Nanobody design against a bacterial DUF7352 domain-containing protein

A lysine is the most distinctive residue of this site on the target, a bacterial DUF7352 domain-containing protein. It projects from a strand and, in the starting model, is surrounded by side chains from all three complementarity-determining regions (CDRs) of the binder, a nanobody. Nothing here is measured experimentally: both the structures and the effects on binding are computed predictions.

Target sequence: MSRAVWKFVLTPKCTISMPEGAELLHVAAQGGEVCLWALVNPERPVETRRFRAFGTGHAIPAGLSLRFVGTALLAGGALVFHVFEERGQ

Starting nanobody sequence: QVQLAETGGGLVQPGGARTLSCAASESISSFDSVGWYRQAPGKPRELVAEIYGDEPFFYGDSLKGRFTISRDNAANTVNLQMNNLAPEDTALYYCNAEYISRYSVESYWGQGTQVTVSS

Here is the predicted structure of the unmutated complex.
Amino acid sequence: MSRAVWKFVLTPKCTISMPEGAELLHVAAQGGEVCLWALVNPERPVETRRFRAFGTGHAIPAGLSLRFVGTALLAGGALVFHVFEERGQ
Amino acid sequence: QVQLAETGGGLVQPGGARTLSCAASESISSFDSVGWYRQAPGKPRELVAEIYGDEPFFYGDSLKGRFTISRDNAANTVNLQMNNLAPEDTALYYCNAEYISRYSVESYWGQGTQVTVSS
Repeated sequence: MSRAVWKFVLTPKCTISMPEGAELLHVAAQGGEVCLWALVNPERPVETRRFRAFGTGHAIPAGLSLRFVGTALLAGGALVFHVFEERGQ
Repeated sequence: QVQLAETGGGLVQPGGARTLSCAASESISSFDSVGWYRQAPGKPRELVAEIYGDEPFFYGDSLKGRFTISRDNAANTVNLQMNNLAPEDTALYYCNAEYISRYSVESYWGQGTQVTVSS
């Protein structure tokens, strides 16, 4: 049973292909990018997961099923992204 | 300057159907995301459905197999097909189109088209 930590680069609205059942671990800035690390089993079939990032004080549309994942700070703290996963629940 | 215009609204009987169309002053396919929102009186504006790339994504109970979103690149529109309409679907429907970059979303809105479902 071989699991690994994979890194994914996010934009403020994106879809990411991940191995099924991936566990989201951390959100942080790296190299000027908003990054997400997840614990994956590379042998599982891929599934599509959806993410949104909002700045502090920005409106969040009603009707979304969101789960908070983490906050990334870029540009010395001048850019702040609060990352959520959109769930189909 | 990007301009969006919605068409297809109006009065409709319960159980009826409507197709809303969103046209853009530029190619609608140039946007990363195109979606439909609605706002009923006294309620916040809510996302109904969107296409990100070529994949539709649906939100809320309004997506119980009644609504379909699709691109029509020949007509330069994104369409929302609504079937089996009910009074709770009465709302002002807005088109939203977005350019998504590394750090930002540029969001554009139409003026809205009213759909009224009455007995």

Residues are numbered sequentially along each chain, without an antibody numbering scheme. The target's lysine, K13, forms salt bridges with binder E50 and E98, hydrogen bonds to binder S33, and lies against binder Y52 and I100. In CDR3, R102 pairs with target E33, while Y103 rests on target G32, L74 and F81. Framework residues Y37, E46 and L47 meet the target loop at P61 and A62. Each variant is made from the best design so far and compared with it.

Changing F to L at position 58, in CDR2, is predicted to be beneficial. Neither side chain holds a lasting contact with the target at this stage. Elsewhere, binder Y59 gains a hydrogen bond to target R50, and binder Y103 loses its packing against target G32. The effect may be indirect, as the contacts offer no clear explanation. L58 is carried forward.

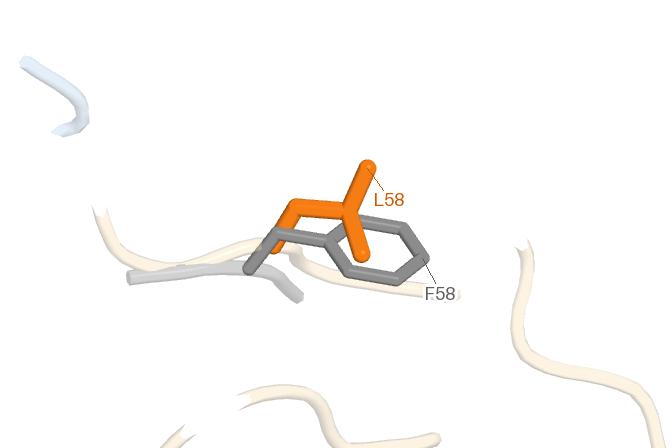
The F to L edit at position 58, with the old side chain in gray and the new one in orange; target residues, blue in close-ups, are too distant to be drawn here. Dashes in these pictures mark polar contacts in a single prediction; the discussion ignores those that don't recur across predictions.

The variant with I to M at position 100 and R to G at position 102, both in CDR3, is expected to be a much weaker binder. Beforehand, I100 lies against target K13, and R102 has packing and a salt bridge with target E33. Afterwards, the nanobody cannot be placed reliably on the target. Glycine may loosen the loop and methionine may fit the lysine poorly, but their effects cannot be separated. Both edits are dropped.

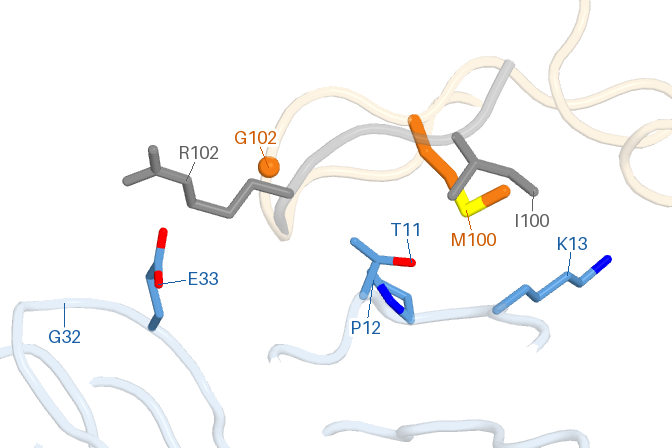
The edits I to M at position 100 and R to G at position 102, with target T11, P12, K13, G32 and E33.

In CDR2, Y to L at position 52 is predicted to strengthen binding. Leucine covers the same target residues as tyrosine, K13, C14 and T15, which suggests that a smaller hydrophobic side chain is enough for this strand. Its neighbors adjust: binder L47 meets target L64, while binder L58 and the backbone of P56 take over from F57 and Y59 in contacting target R50. The salt bridge from binder E50 to target R52 is lost. The gain may come from this resettling, and L52 is kept.

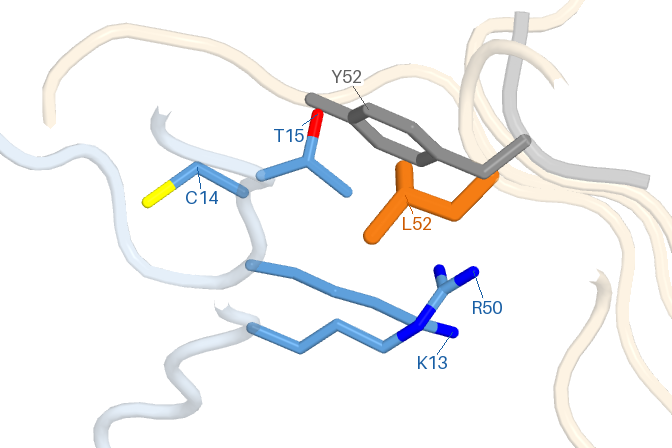
The Y to L edit at position 52, beside target K13, C14, T15 and R50.

An edit of R to K at position 102 is predicted to be neutral. In the best design so far, the arginine only grazes target L10, T11, P12, G32 and E33, and lysine does the same. One long, positively charged side chain apparently stands in for another at this loosely engaged position. The design retains R102.

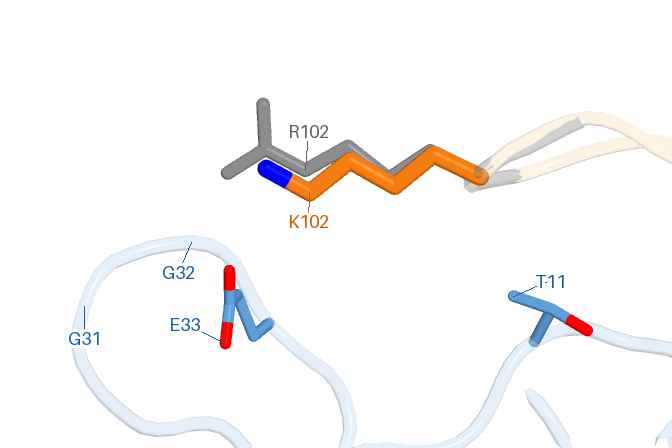
The R to K edit at position 102, near target T11, G31, G32 and E33.

The calculation disfavors Y to V at position 103, in CDR3. Tyrosine hydrogen bonds to the backbone of target G32 and sits against G32, L74 and F81. Valine makes only glancing contact there, probably because it is too short to cover the hydrophobic patch, and it has no hydroxyl to offer. New packing between binder R102 and target E33 does not make up the difference, so Y103 stays.

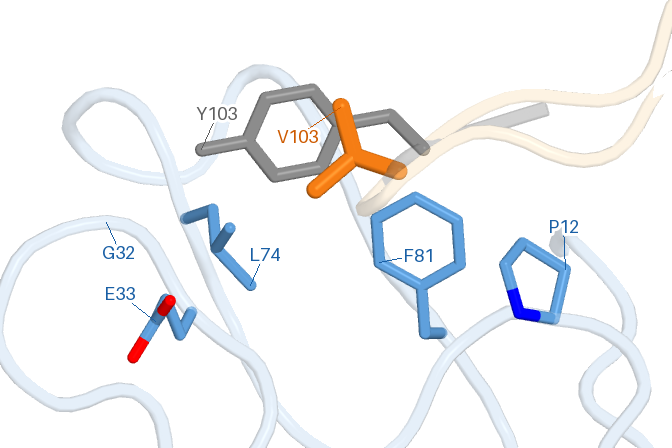
The Y to V edit at position 103, with target P12, G32, E33, L74 and F81.

Changing E to P at position 98, in CDR3, is computed to be highly unfavorable. The glutamate forms a salt bridge with target K13, whereas the proline variant yields no dependable model of the complex. Proline removes the negative charge and also restricts the backbone, and either could account for the result. The edit is discarded.

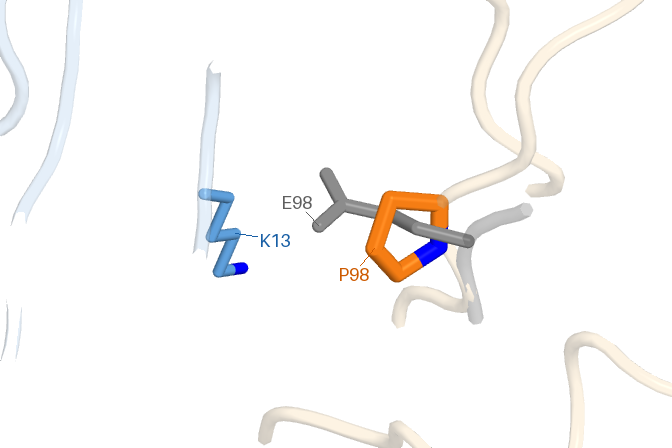
The E to P edit at position 98, laid onto the earlier design's pose, with target K13.

Together, R to M at position 102 and Y to I at position 103 are predicted to weaken binding greatly. Methionine settles against target E33, which arginine only brushes. Isoleucine still reaches target F81 but gives up the packing on L74 and G32 and the hydrogen bond to G32. CDR2 contacts shift too, with binder L52 leaving target T15. Given the valine result, losing tyrosine probably contributes, although neither edit is tested alone. Neither is kept.

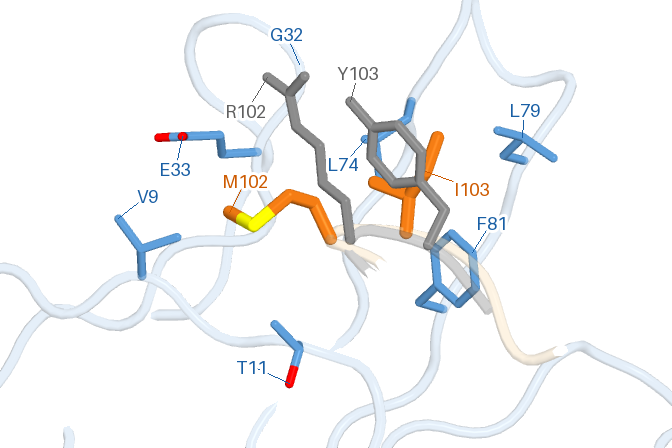
The edits R to M at position 102 and Y to I at position 103, with target residues including G32, E33, L74 and F81.

With L to N at position 52, the nanobody is expected to be a weaker binder. Leucine lies along target K13, C14 and T15, while asparagine scarcely reaches K13 and R50. The two are similar in size, so the loss suggests that this surface prefers a nonpolar partner. The framework also loses the backbone hydrogen bond from R45 to target A62 and the packing of L47 against target L64. L52 remains.

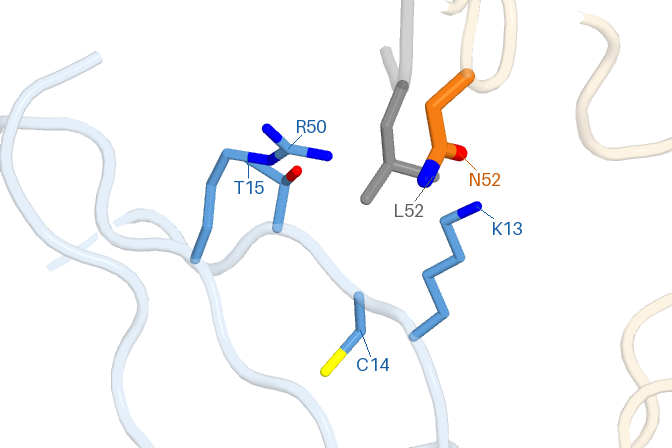
The L to N edit at position 52, beside target K13, C14, T15 and R50.

The edit I to P at position 100 is predicted to be strongly deleterious. Isoleucine rests against target K13, but with proline the bound arrangement is too uncertain to describe. A plausible reading is that the ring distorts CDR3 while taking away the side chain that flanks the lysine. I100 is retained.

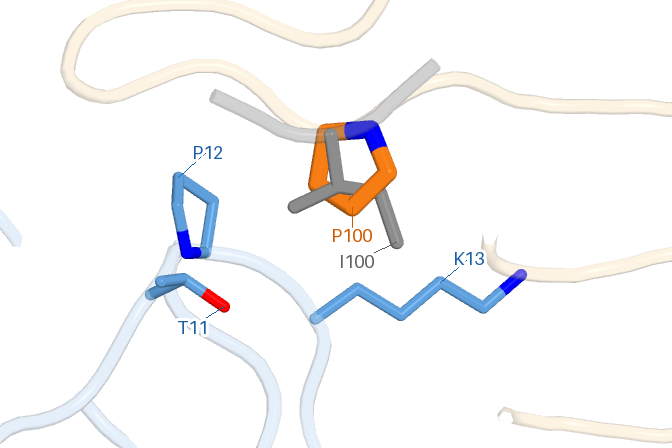
The I to P edit at position 100, with target T11, P12 and K13.

At position 103, Y to F is computed to be unfavorable. Phenylalanine preserves the packing against target G32, L74 and F81 but lacks the hydrogen bond to the G32 backbone. Binder R102 picks up a hydrogen bond to that backbone, without rescuing the variant. Since the side chains differ only by a hydroxyl, that group appears to matter in its own right, though CDR2 also loses contacts with target R50. Tyrosine stays.

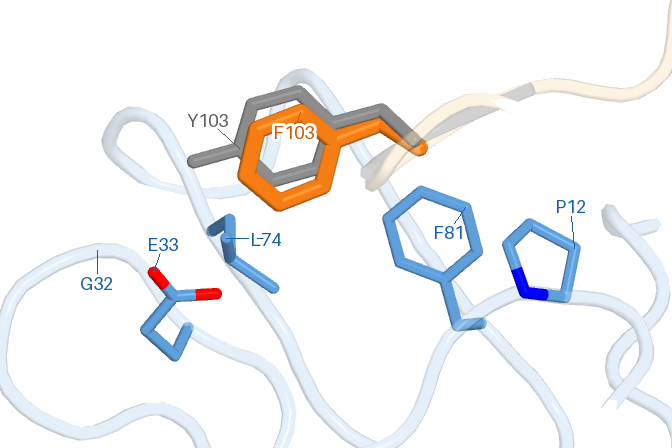
The Y to F edit at position 103, with target P12, G32, E33, L74 and F81.

Changing I to L at position 100 is predicted to weaken binding. Both isomers lie against target K13, so that contact alone does not explain the difference. Farther off, binder L52 loses target T15, binder P56 loses its backbone hydrogen bond to target R50, and binder F57 moves against target K13 and C14. Isoleucine's branching next to the backbone may help set the fit around the lysine. The edit is not adopted.

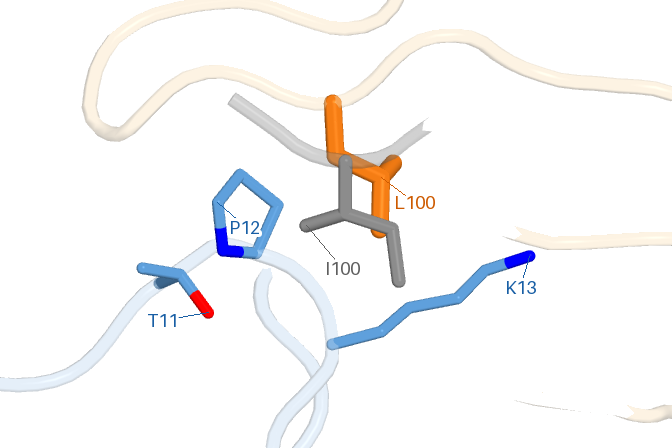
The I to L edit at position 100, with target T11, P12 and K13.

The variant with R to P at position 102 is disfavored by the calculation. Proline keeps arginine's faint contact with target L10, T11 and P12 but no longer approaches G32 or E33. The cost may come from a constrained loop or from removing a positive charge near the target's acidic E33. The best design so far is unchanged.

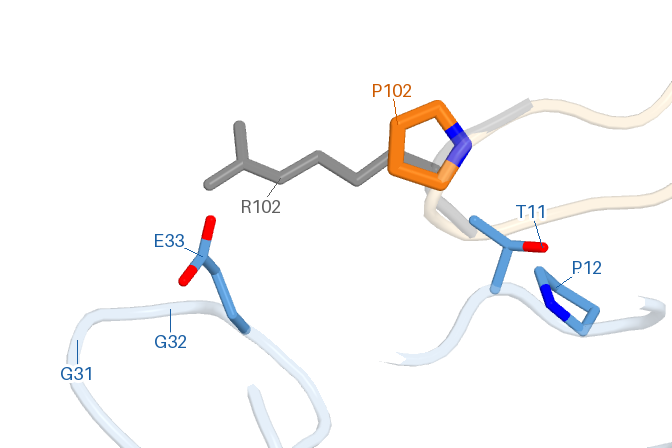
The R to P edit at position 102, near target T11, P12, G31, G32 and E33.

Combining F to S at position 57, in CDR2, with R to K at position 102 gives a variant expected to be a stronger binder. F57 only skims target R50 and Q89, and serine has no persistent contact. K102 is as loosely engaged as the arginine. In the framework, K64 gains packing against target Q89, while P44 loses contact with target A62 and D61 loses a hydrogen bond to target S65. Because R to K alone is predicted to be neutral, serine is the likelier source of the gain, perhaps by replacing a poorly buried ring. Both edits are carried forward.

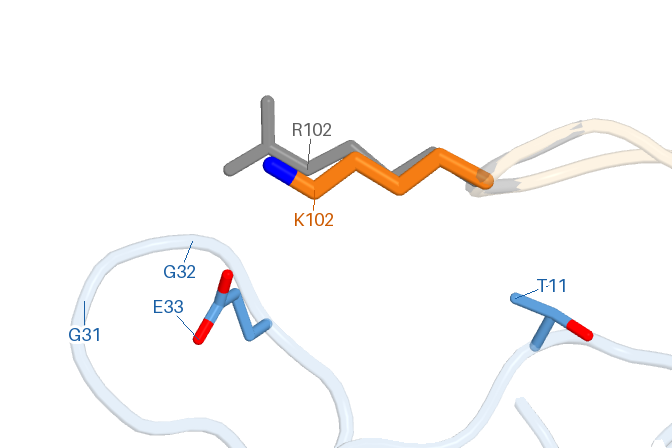
The R to K edit at position 102, with target T11, G31, G32 and E33.

The CDR2 pair of L to Y at position 52 and E to L at position 55 is predicted to be deleterious. L52 now contacts target K13 and C14; tyrosine adds T15 and a hydrogen bond to the K13 backbone. L55 keeps the glutamate's contact with target T15 and extends to T48 and R50. These added contacts do not explain the outcome. It agrees with the earlier preference for leucine at position 52, but L55 may share the responsibility. Both edits are set aside.

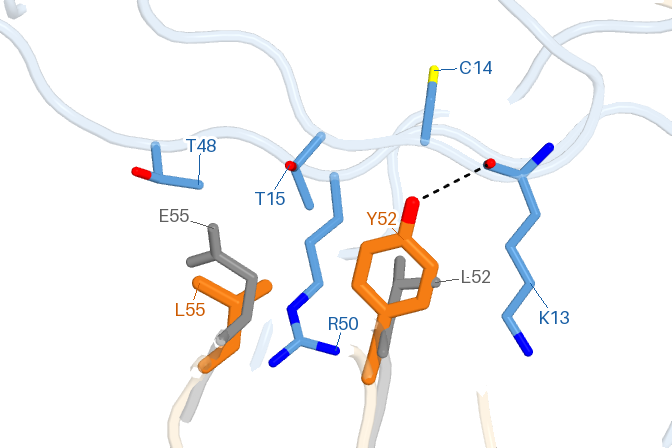
The edits L to Y at position 52 and E to L at position 55, with target K13, C14, T15, T48 and R50.

The calculation strongly disfavors E to I at position 50, in CDR2. In the best design so far, this glutamate forms salt bridges with target K13 and R52, despite lying near the like charge of target E86. With isoleucine, no trustworthy binding arrangement emerges. Pairing with the basic residues probably outweighs any repulsion from E86, and E50 is kept.

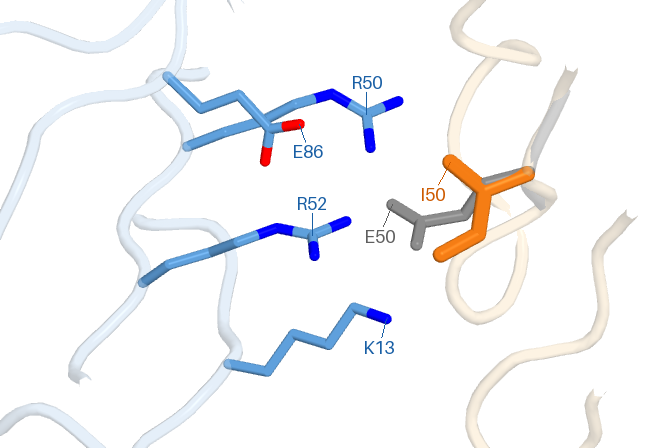
The E to I edit at position 50, laid onto the earlier design's pose, with target K13, R50, R52 and E86.

Making E to D at position 55 and P to V at position 56 leaves predicted binding about the same. The shorter aspartate loses the glutamate's contact with target T15. Valine lies against target T15 and R50, whereas proline hardly reaches R50. The loss and gain in this part of CDR2 may offset each other, and neither edit is carried forward.

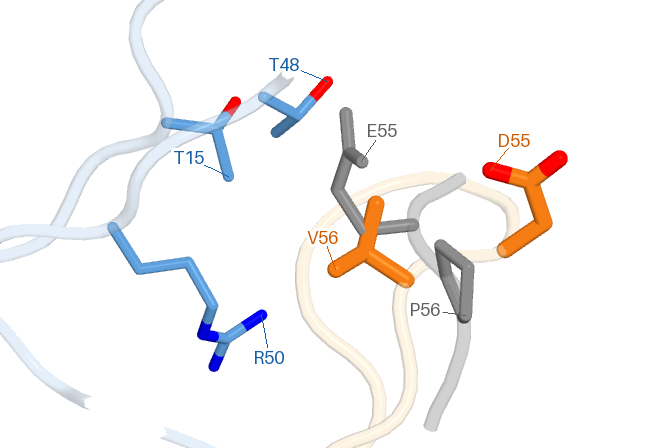
The edits E to D at position 55 and P to V at position 56, with target T15, T48 and R50.

The best design overall carries Y to L at position 52, F to S at position 57, F to L at position 58 and R to K at position 102. It is expected to be a much stronger binder than the starting nanobody, although its interface is modelled with only moderate confidence.

Final nanobody sequence: QVQLAETGGGLVQPGGARTLSCAASESISSFDSVGWYRQAPGKPRELVAEILGDEPSLYGDSLKGRFTISRDNAANTVNLQMNNLAPEDTALYYCNAEYISKYSVESYWGQGTQVTVSS

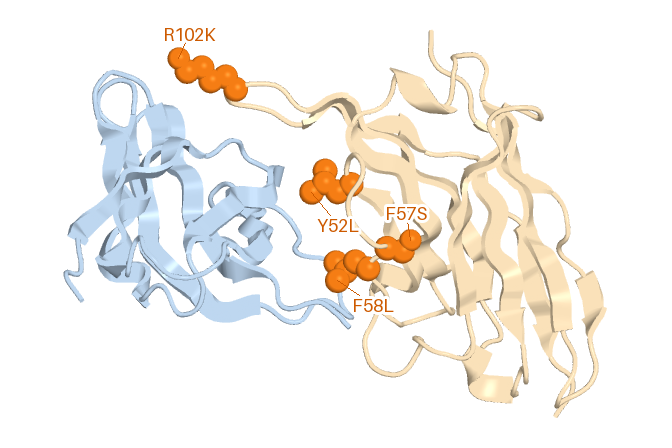
The whole final complex, with the target in pale blue, the binder in pale orange and the side chains that differ from the start as orange spheres.

The predictions favor a binder that surrounds target K13 with both negative charge and hydrophobic packing: glutamates at positions 50 and 98, isoleucine at 100, and leucine in preference to tyrosine or asparagine at 52. At binder position 103 they favor tyrosine, which covers target L74 and F81 while hydrogen bonding to the G32 backbone. The hydrogen bond from binder S33 to K13 and the framework contacts along target P61 to L64 are also part of the final model, though no edit tests them.

Around this core, the predictions favor leucine at binder position 58, which ends up against target E86 and G88, and probably a small polar residue at 57. Either arginine or lysine suits position 102. They argue against proline at 98, 100 or 102, against giving up either glutamate that pairs with K13, and against even conservative replacements of I100 and Y103. Added contacts alone are a poor guide on this target, where the predicted gains come with smaller side chains in CDR2.